A glutamate on the face of a helix lay at the centre of this site, with three side chains of an antibody Fv gathered around it. It belonged to the target, an archaeal DNA-binding protein. All structures and binding effects described here were computed, not measured.

Target: MLMRQILIPEARQRIENIRMVKPDFAERVEITLIQMFQSGQLKGATPLTDEQLKQILQRMQGKKPDFRIRRAGFDE

Starting Fv: VH: QVQLQESGPGLVKPSETLSLTCTVSGGSIDNGLYSWGWIRQPPGKGLEWIGSIRVGVITYYNPSLKSRVTISVDTSKNQFSLKMNSMTAADTAVYYCARVNLSVDLSGGFQYLMNFDYWGQGTLVTVSS VL: QSALTQPPSVSGAPGQRVAISCTGSSANIGGDSAVHWYQQLPRTAPKLLIYGNNKRPSGVPDRFSGSQSGTSASLVITGLQPEDEADYFCQSRDSIYSADVFGTGTKVTVL

Computed backbone of the complex, before any changes:
Amino acid sequence: MLMRQILIPEARQRIENIRMVKPDFAERVEITLIQMFQSGQLKGATPLTDEQLKQILQRMQGKKPDFRIRRAGFDE
Amino acid sequence: QVQLQESGPGLVKPSETLSLTCTVSGGSIDNGLYSWGWIRQPPGKGLEWIGSIRVGVITYYNPSLKSRVTISVDTSKNQFSLKMNSMTAADTAVYYCARVNLSVDLSGGFQYLMNFDYWGQGTLVTVSS
Amino acid sequence: QSALTQPPSVSGAPGQRVAISCTGSSANIGGDSAVHWYQQLPRTAPKLLIYGNNKRPSGVPDRFSGSQSGTSASLVITGLQPEDEADYFCQSRDSIYSADVFGTGTKVTVL
Repeated sequence: MLMRQILIPEARQRIENIRMVKPDFAERVEITLIQMFQSGQLKGATPLTDEQLKQILQRMQGKKPDFRIRRAGFDE
Repeated sequence: QVQLQESGPGLVKPSETLSLTCTVSGGSIDNGLYSWGWIRQPPGKGLEWIGSIRVGVITYYNPSLKSRVTISVDTSKNQFSLKMNSMTAADTAVYYCARVNLSVDLSGGFQYLMNFDYWGQGTLVTVSS
Repeated sequence: QSALTQPPSVSGAPGQRVAISCTGSSANIGGDSAVHWYQQLPRTAPKLLIYGNNKRPSGVPDRFSGSQSGTSASLVITGLQPEDEADYFCQSRDSIYSADVFGTGTKVTVL
């Protein structure tokens, strides 16, 4: 499964916890991660840690965290 | 190219259950980048979303219809289906199946771009005694 | 269920510009989900015309454009052609109910 390549187990569980209360947001997060992975934006960083996932979640919610993911283009 | 084809009865009696099947060709319904939806259109009227399924993940339903609608899948046949109980004359409509392209705007604030990019031709279902 | 509000009809002569509004609420326009537009020619299924507020799928002429501001969206057709005579629907997602919502529909007439 593609998500196992992108996220460590703790981070995958965070997504499932979000899905229980905000299913549209959880789906948007998953699709964002898949698109970043397929475009090479996560190269060298996968599988992402829970802390790295939290930074992406903060950016998606309108907070602009300082992402430290090398080669990731979403900070541009 | 993905194609969708609706099948099922064109006539349903009041109070009975509608059963429709959408056969998908040219792509797997089990692809996690897509969901599969049902939309209906009463003659001369607008479009109403019924529900959508992301296989193995979640099913969403129109809240006004949820009590009488079930969407299901048969991955071995690459099909998804609609059951709608307690049909009335108000349910007379063209029923469409459609693919939902699940995408996000990576450059513009991660806005959800979920859209219906491929549609079946539609099938008219008439509810008549 | 609430629908997005569109004018019932608009018209224009060939070559002219028409605009179709789509009005919703903060729950469904201007938030987490973009607005999409569909063209429905007579007796046919809808076809995706604009997605992501302003993006055109391959094969859609550039005379079709979309925009979104506040709780409203707009579809603009420039250089109106006879074949543009159709029904047009906007669509978004209501993030509170996790539900797709279509607009009421607009008939475009080419004079």

Binder residues carry H: or L: for the heavy or light chain, numbered sequentially along each chain, and target residues have no prefix. The glutamate, E27, sat among the charged D24, R28 and E30, with hydrophobic I31, I34 and M36 farther along. Each variant was built on the best design so far, called the template.

## Variant 1: H:Y60W

With H:Y60W applied, predicted binding was reduced. The CDR-H2 tyrosine had rested on P23 and hydrogen-bonded to its backbone. Tryptophan is bulkier and lacks the hydroxyl, which may have spoiled that fit, though the variant could not be placed reliably on the target.

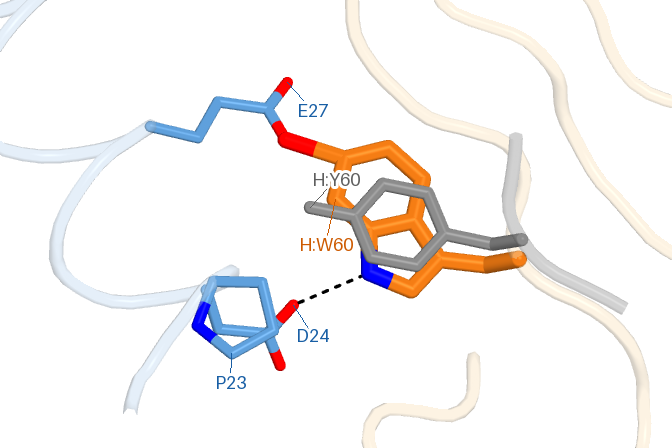
H:Y60W beside P23, D24 and E27, with the old side chain gray, the new one orange and target residues blue. Here and below, any dashes link polar atoms that lie close in one sampled model; the text follows the consensus of the predictions, so the two can differ.

## Variant 2: H:L102I

Computed affinity after H:L102I stood below that of the template. This CDR-H3 leucine had lain against E27 and I31. No dependable structure emerged for the variant, but isoleucine branches nearer the backbone and may have fitted the same space poorly.

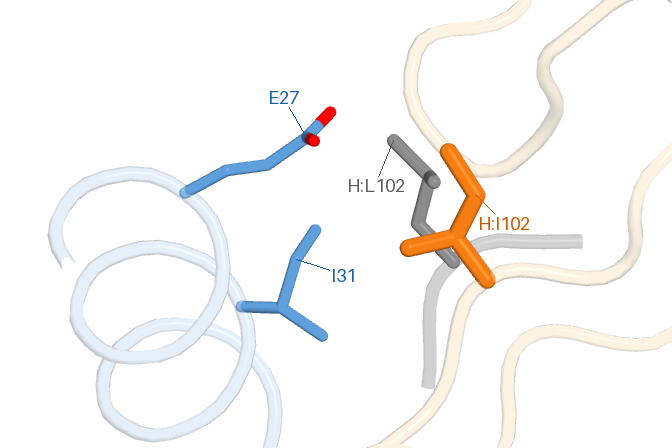
H:L102I near E27 and I31.

## Variant 3: H:G108S/H:Y112L

When the binder took on H:G108S/H:Y112L, the result was an improvement in predicted binding. Within CDR-H3, H:108 made no lasting target contact before or after. H:L112 gave up the tyrosine's hydrogen bond to E27, but still touched E27 and R28 and added I31, a natural partner for an aliphatic side chain.

Elsewhere, H:I58 reached R19, while H:Y60 lost its hydrogen bond to P23, H:L102 left E27 and H:L106 left T32. Both mutations entered the template.

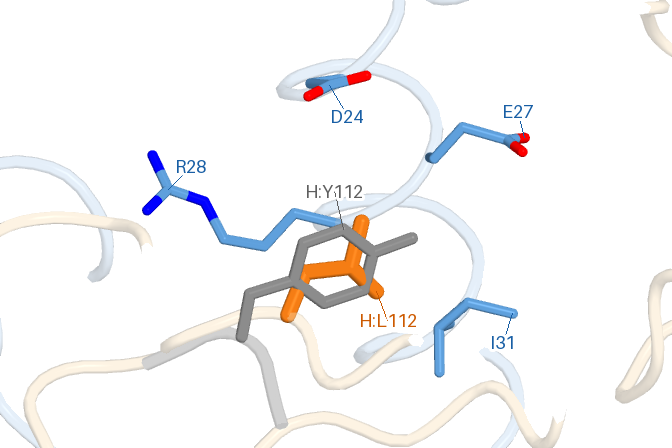
H:Y112L among D24, E27, R28 and I31.

## Variant 4: H:R54Y

The thing to know about H:R54Y was that it greatly weakened the modelled interaction. Although close to the like-charged R19, this CDR-H2 arginine had formed salt bridges with E27 and E30. Neutral tyrosine could supply neither, a likely reason that no convincing complex was found.

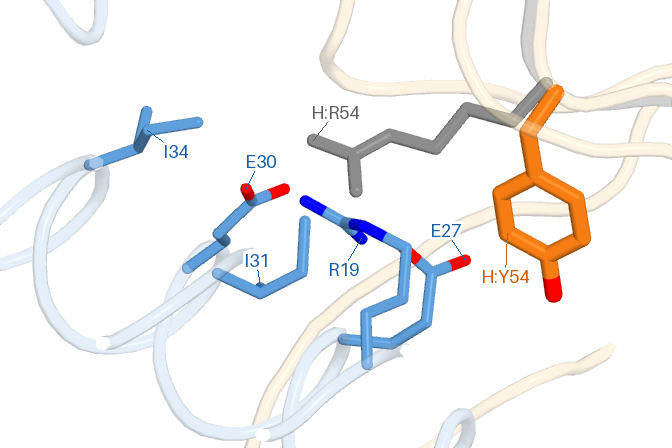
H:R54Y overlaid on the template's pose, with R19, E27, E30, I31 and I34.

## Variant 5: H:Y60T

Against the template, H:Y60T lost heavily on predicted binding. The tyrosine now lay across P23 and E27, a span probably beyond the reach of threonine. The variant's own position on the target was uncertain.

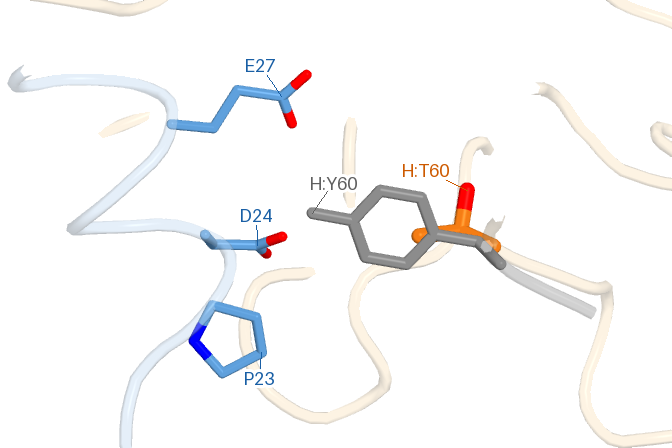
H:Y60T next to P23, D24 and E27.

## Variant 6: H:R54L/H:Y60T

With H:R54L/H:Y60T applied, expected binding was sharply reduced, and no trustworthy arrangement emerged. The pair removed both the charge facing E27 and E30 and the ring covering P23. Since H:Y60T had been very costly alone, the leucine's share could not be judged.

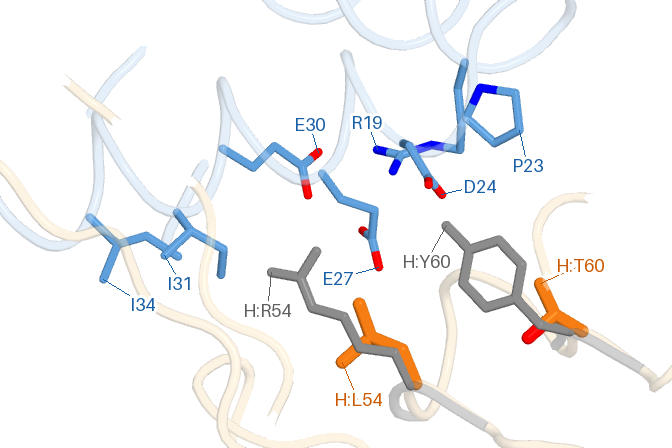
H:R54L/H:Y60T overlaid on the template's pose, near R19, P23, E27 and E30.

## Variant 7: H:L33F

Predicted affinity after H:L33F stood below the template's. The CDR-H1 leucine had touched I34, whereas phenylalanine spread over I31, I34, Q35 and Q38. These contacts did not explain the loss, a reminder that a wider footprint need not mean a better fit.

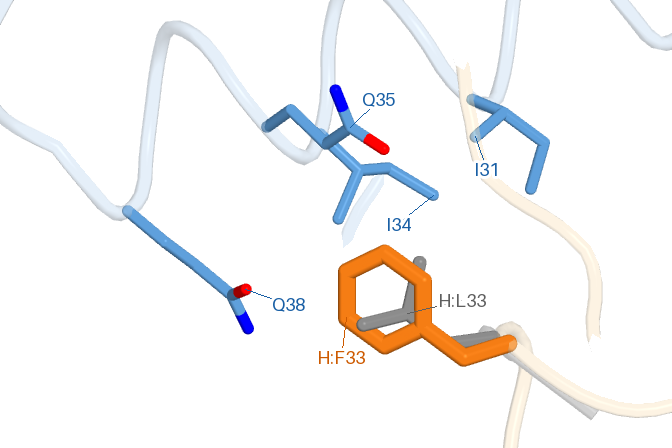
H:L33F with I31, I34, Q35 and Q38.

## Variant 8: H:Y60T/H:F110W

Giving the binder H:Y60T/H:F110W resulted in a large loss of computed binding. H:Y60 had covered P23 and E27, and H:F110 in CDR-H3 had leaned on M60. Neither replacement could be located with confidence. The threonine could have accounted for the loss by itself, leaving the effect of tryptophan unknown.

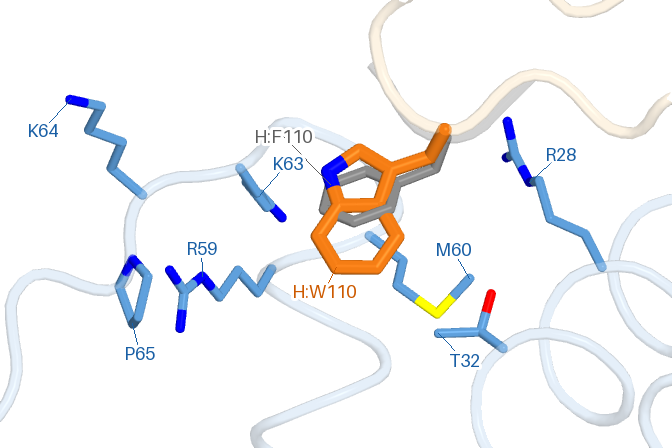
H:F110W amid R28, T32, R59, M60, K63, K64 and P65.

## Variant 9: H:L112Y

The point about H:L112Y was that it weakened the predicted interaction. The restored tyrosine regained its hydrogen bond to E27 and lost I31. H:Y60 again bonded to the P23 backbone and H:L106 met T32 and Q35, while H:I58 left R19.

Because H:S108 stayed, this reversion isolated H:112 and showed that leucine was preferred there. Hydrophobic contact with I31 was plausibly worth more than the recovered hydrogen bonds.

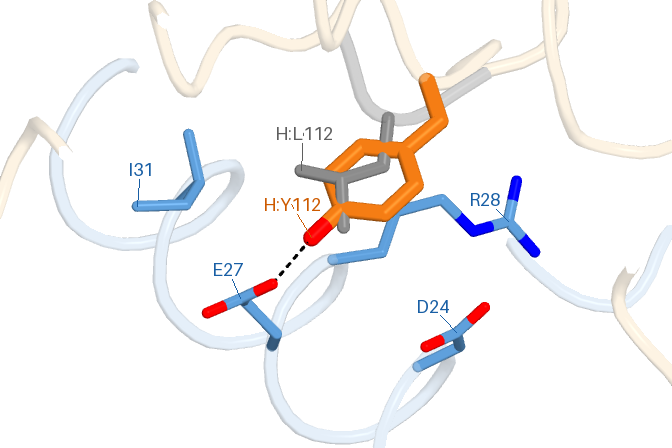
H:L112Y facing D24, E27, R28 and I31.

## Variant 10: L:R93Y

Against the template, L:R93Y lost by a wide margin on modelled binding. The CDR-L3 arginine had pressed against D24 and formed a salt bridge with it. Tyrosine gave no well-defined complex, perhaps because a rigid, neutral ring was a poor partner for that carboxylate.

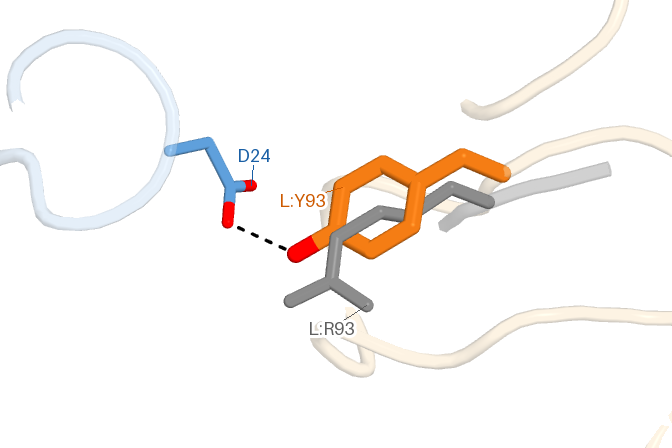
L:R93Y beside D24.

## Variant 11: L:S95K/L:S98T

With L:S95K/L:S98T applied, binding was predicted to fall steeply. In CDR-L3, L:S95 had only grazed D24, while L:S98 had hydrogen-bonded to it. Larger side chains may have crowded the aspartate, but the variant's geometry was unresolved and neither mutation was tested alone.

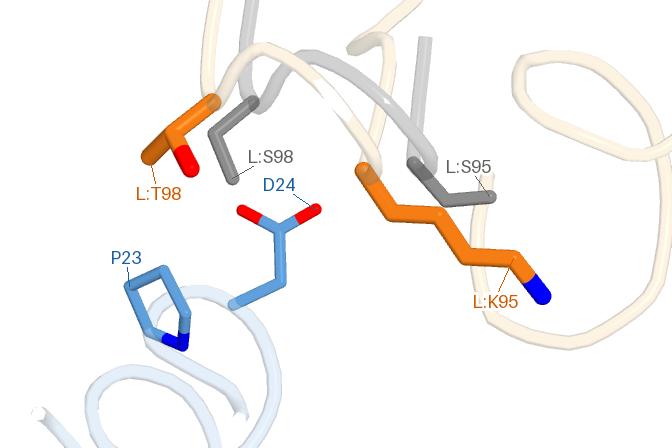
L:S95K/L:S98T near P23 and D24.

## Variant 12: L:R93K

Expected affinity after L:R93K stood far below that of the template. Lysine kept the packing and salt bridge with D24 and added a bridge to E27, and H:Y60 gained a hydrogen bond to D24. The contacts offered no explanation. Positive charge alone was apparently insufficient, so the shape of arginine's flat guanidinium group may have mattered.

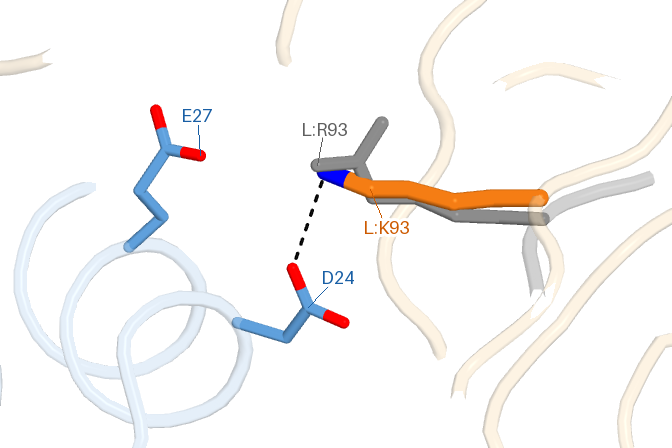
L:R93K with D24 and E27.

## Variant 13: H:L33D

When the binder took on H:L33D, the result was a severe loss of predicted binding, with no reliable placement on the target. Leucine had offered I34 a nonpolar partner. Aspartate presumably brought a charge to a surface that could not repay the cost of stripping away its water.

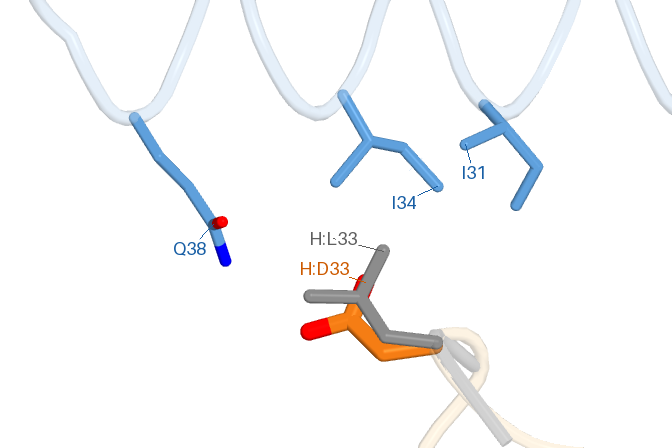
H:L33D overlaid on the template's pose, beside I31, I34 and Q38.

## Variant 14: H:M114R

The thing to know about H:M114R was that it strengthened the computed interaction. The CDR-H3 methionine had simply rested against E27, whereas arginine formed salt bridges with both D24 and E27. A long, positive side chain seemed well matched to two acids about one helical turn apart. L:R93 lost its packing against D24 but kept its salt bridge, and H:M114R joined the template.

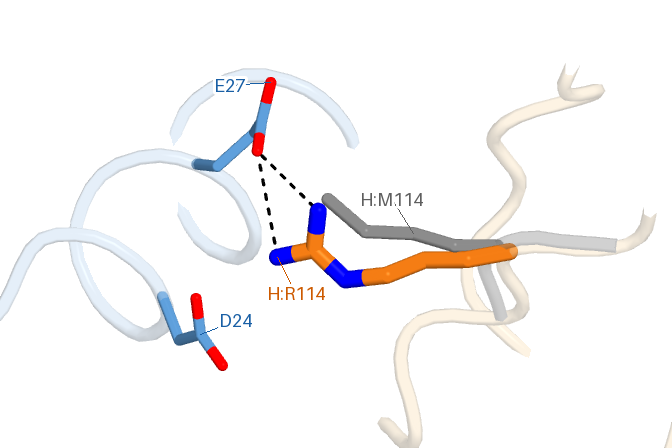
H:M114R facing D24 and E27.

## Variant 15: H:L106R

Against the template, H:L106R won on predicted binding. By this stage the CDR-H3 leucine had no persistent target contact. Arginine lay against M36 and hydrogen-bonded to Q41 and the backbones of P65 and F67, while the H:G109 backbone gained a bond to K63. Its long stem and polar tip probably let it span a hydrophobic patch and reach the target's loops. The mutation was carried forward.

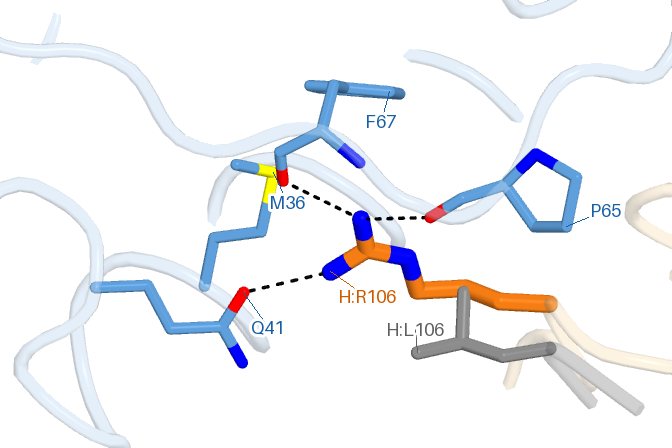
H:L106R among M36, Q41, P65 and F67.

## Variant 16: L:R93E

With L:R93E applied, modelled binding was reduced. The salt bridge to D24 gave way to two neighbouring negative charges, which presumably repelled each other, and H:V57 lost contact with R19. The penalty was milder than for tyrosine or lysine, possibly because the template now had extra support from H:R114 and H:R106.

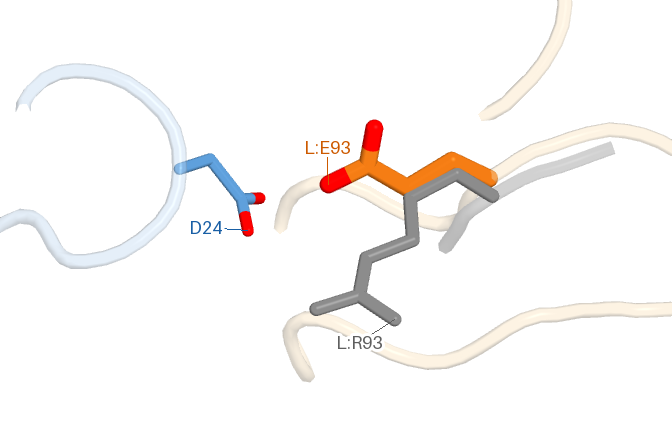
L:R93E next to D24.

## Variant 17: H:L113Y

Predicted affinity after H:L113Y stood above that of the template. Neither side chain at this CDR-H3 position touched the target consistently. However, H:Y60 gained a hydrogen bond to E27 and H:R114 recovered a salt bridge to D24 that had lapsed, while H:V57 left R19. The benefit was probably indirect, perhaps through the conformation of the loop. H:L113Y became part of the template.

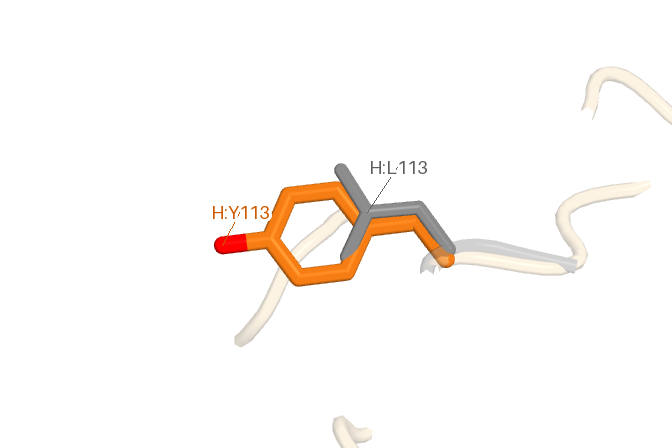
H:L113Y, with no target residue near enough to be drawn.

## Variant 18: H:L102V

Giving the binder H:L102V resulted in a loss of expected binding. Valine kept leucine's contact with I31 and added E27. Around it, though, H:L33 left I31, and E27 lost its salt bridge with H:R54 and its hydrogen bond with H:Y60. Like isoleucine, valine branches next to the backbone, a shape that seemed ill suited to this position.

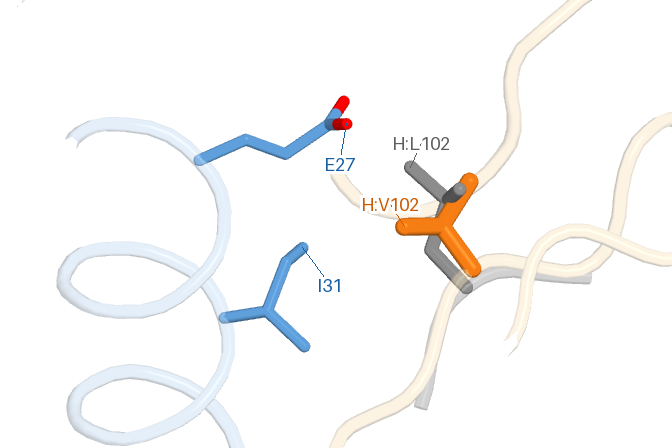
H:L102V beside E27 and I31.

## What the target favored

The best design was variant 17, carrying H:L106R/H:G108S/H:Y112L/H:L113Y/H:M114R. Its predicted binding was far better than that of the starting Fv, and its interface was modelled with confidence.

Final Fv: VH: QVQLQESGPGLVKPSETLSLTCTVSGGSIDNGLYSWGWIRQPPGKGLEWIGSIRVGVITYYNPSLKSRVTISVDTSKNQFSLKMNSMTAADTAVYYCARVNLSVDRSSGFQLYRNFDYWGQGTLVTVSS VL: QSALTQPPSVSGAPGQRVAISCTGSSANIGGDSAVHWYQQLPRTAPKLLIYGNNKRPSGVPDRFSGSQSGTSASLVITGLQPEDEADYFCQSRDSIYSADVFGTGTKVTVL

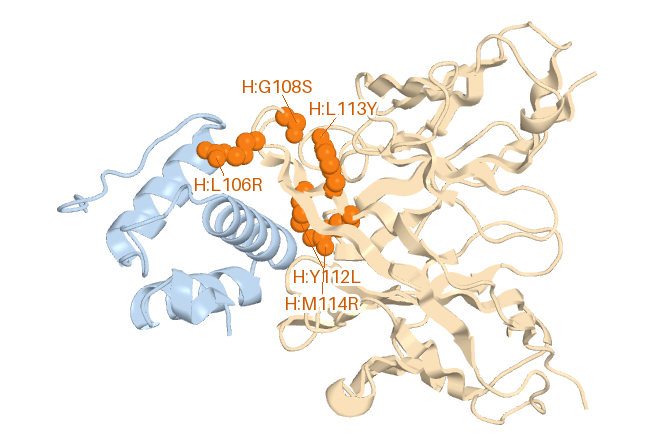
The final complex, with the target pale blue, the binder pale orange and the side chains that differ from the start as orange spheres.

The predictions favored arginines around the target's acids: H:R54 at E27 and E30, H:R114 at D24 and E27, and L:R93 at D24. L:S98 added a hydrogen bond to D24, L:D32 paired with R28, and tyrosine suited H:60 over P23 and E27. Along the hydrophobic stretch of I31 and I34, leucine was preferred at H:33, H:102 and H:112, alongside the unchanged H:V104. Toward the target's loops, H:F110 supplied broad packing and H:R106 supplied hydrogen bonds, while tyrosine was favored at H:113 without steady contact.

The predictions argued against replacing the arginines at H:54 or L:93, even with lysine at the latter. They also disfavored tryptophan or threonine at H:60, β-branched residues at H:102, an aromatic ring or an acid at H:33, tyrosine at H:112, and enlarging L:S95 and L:S98 together.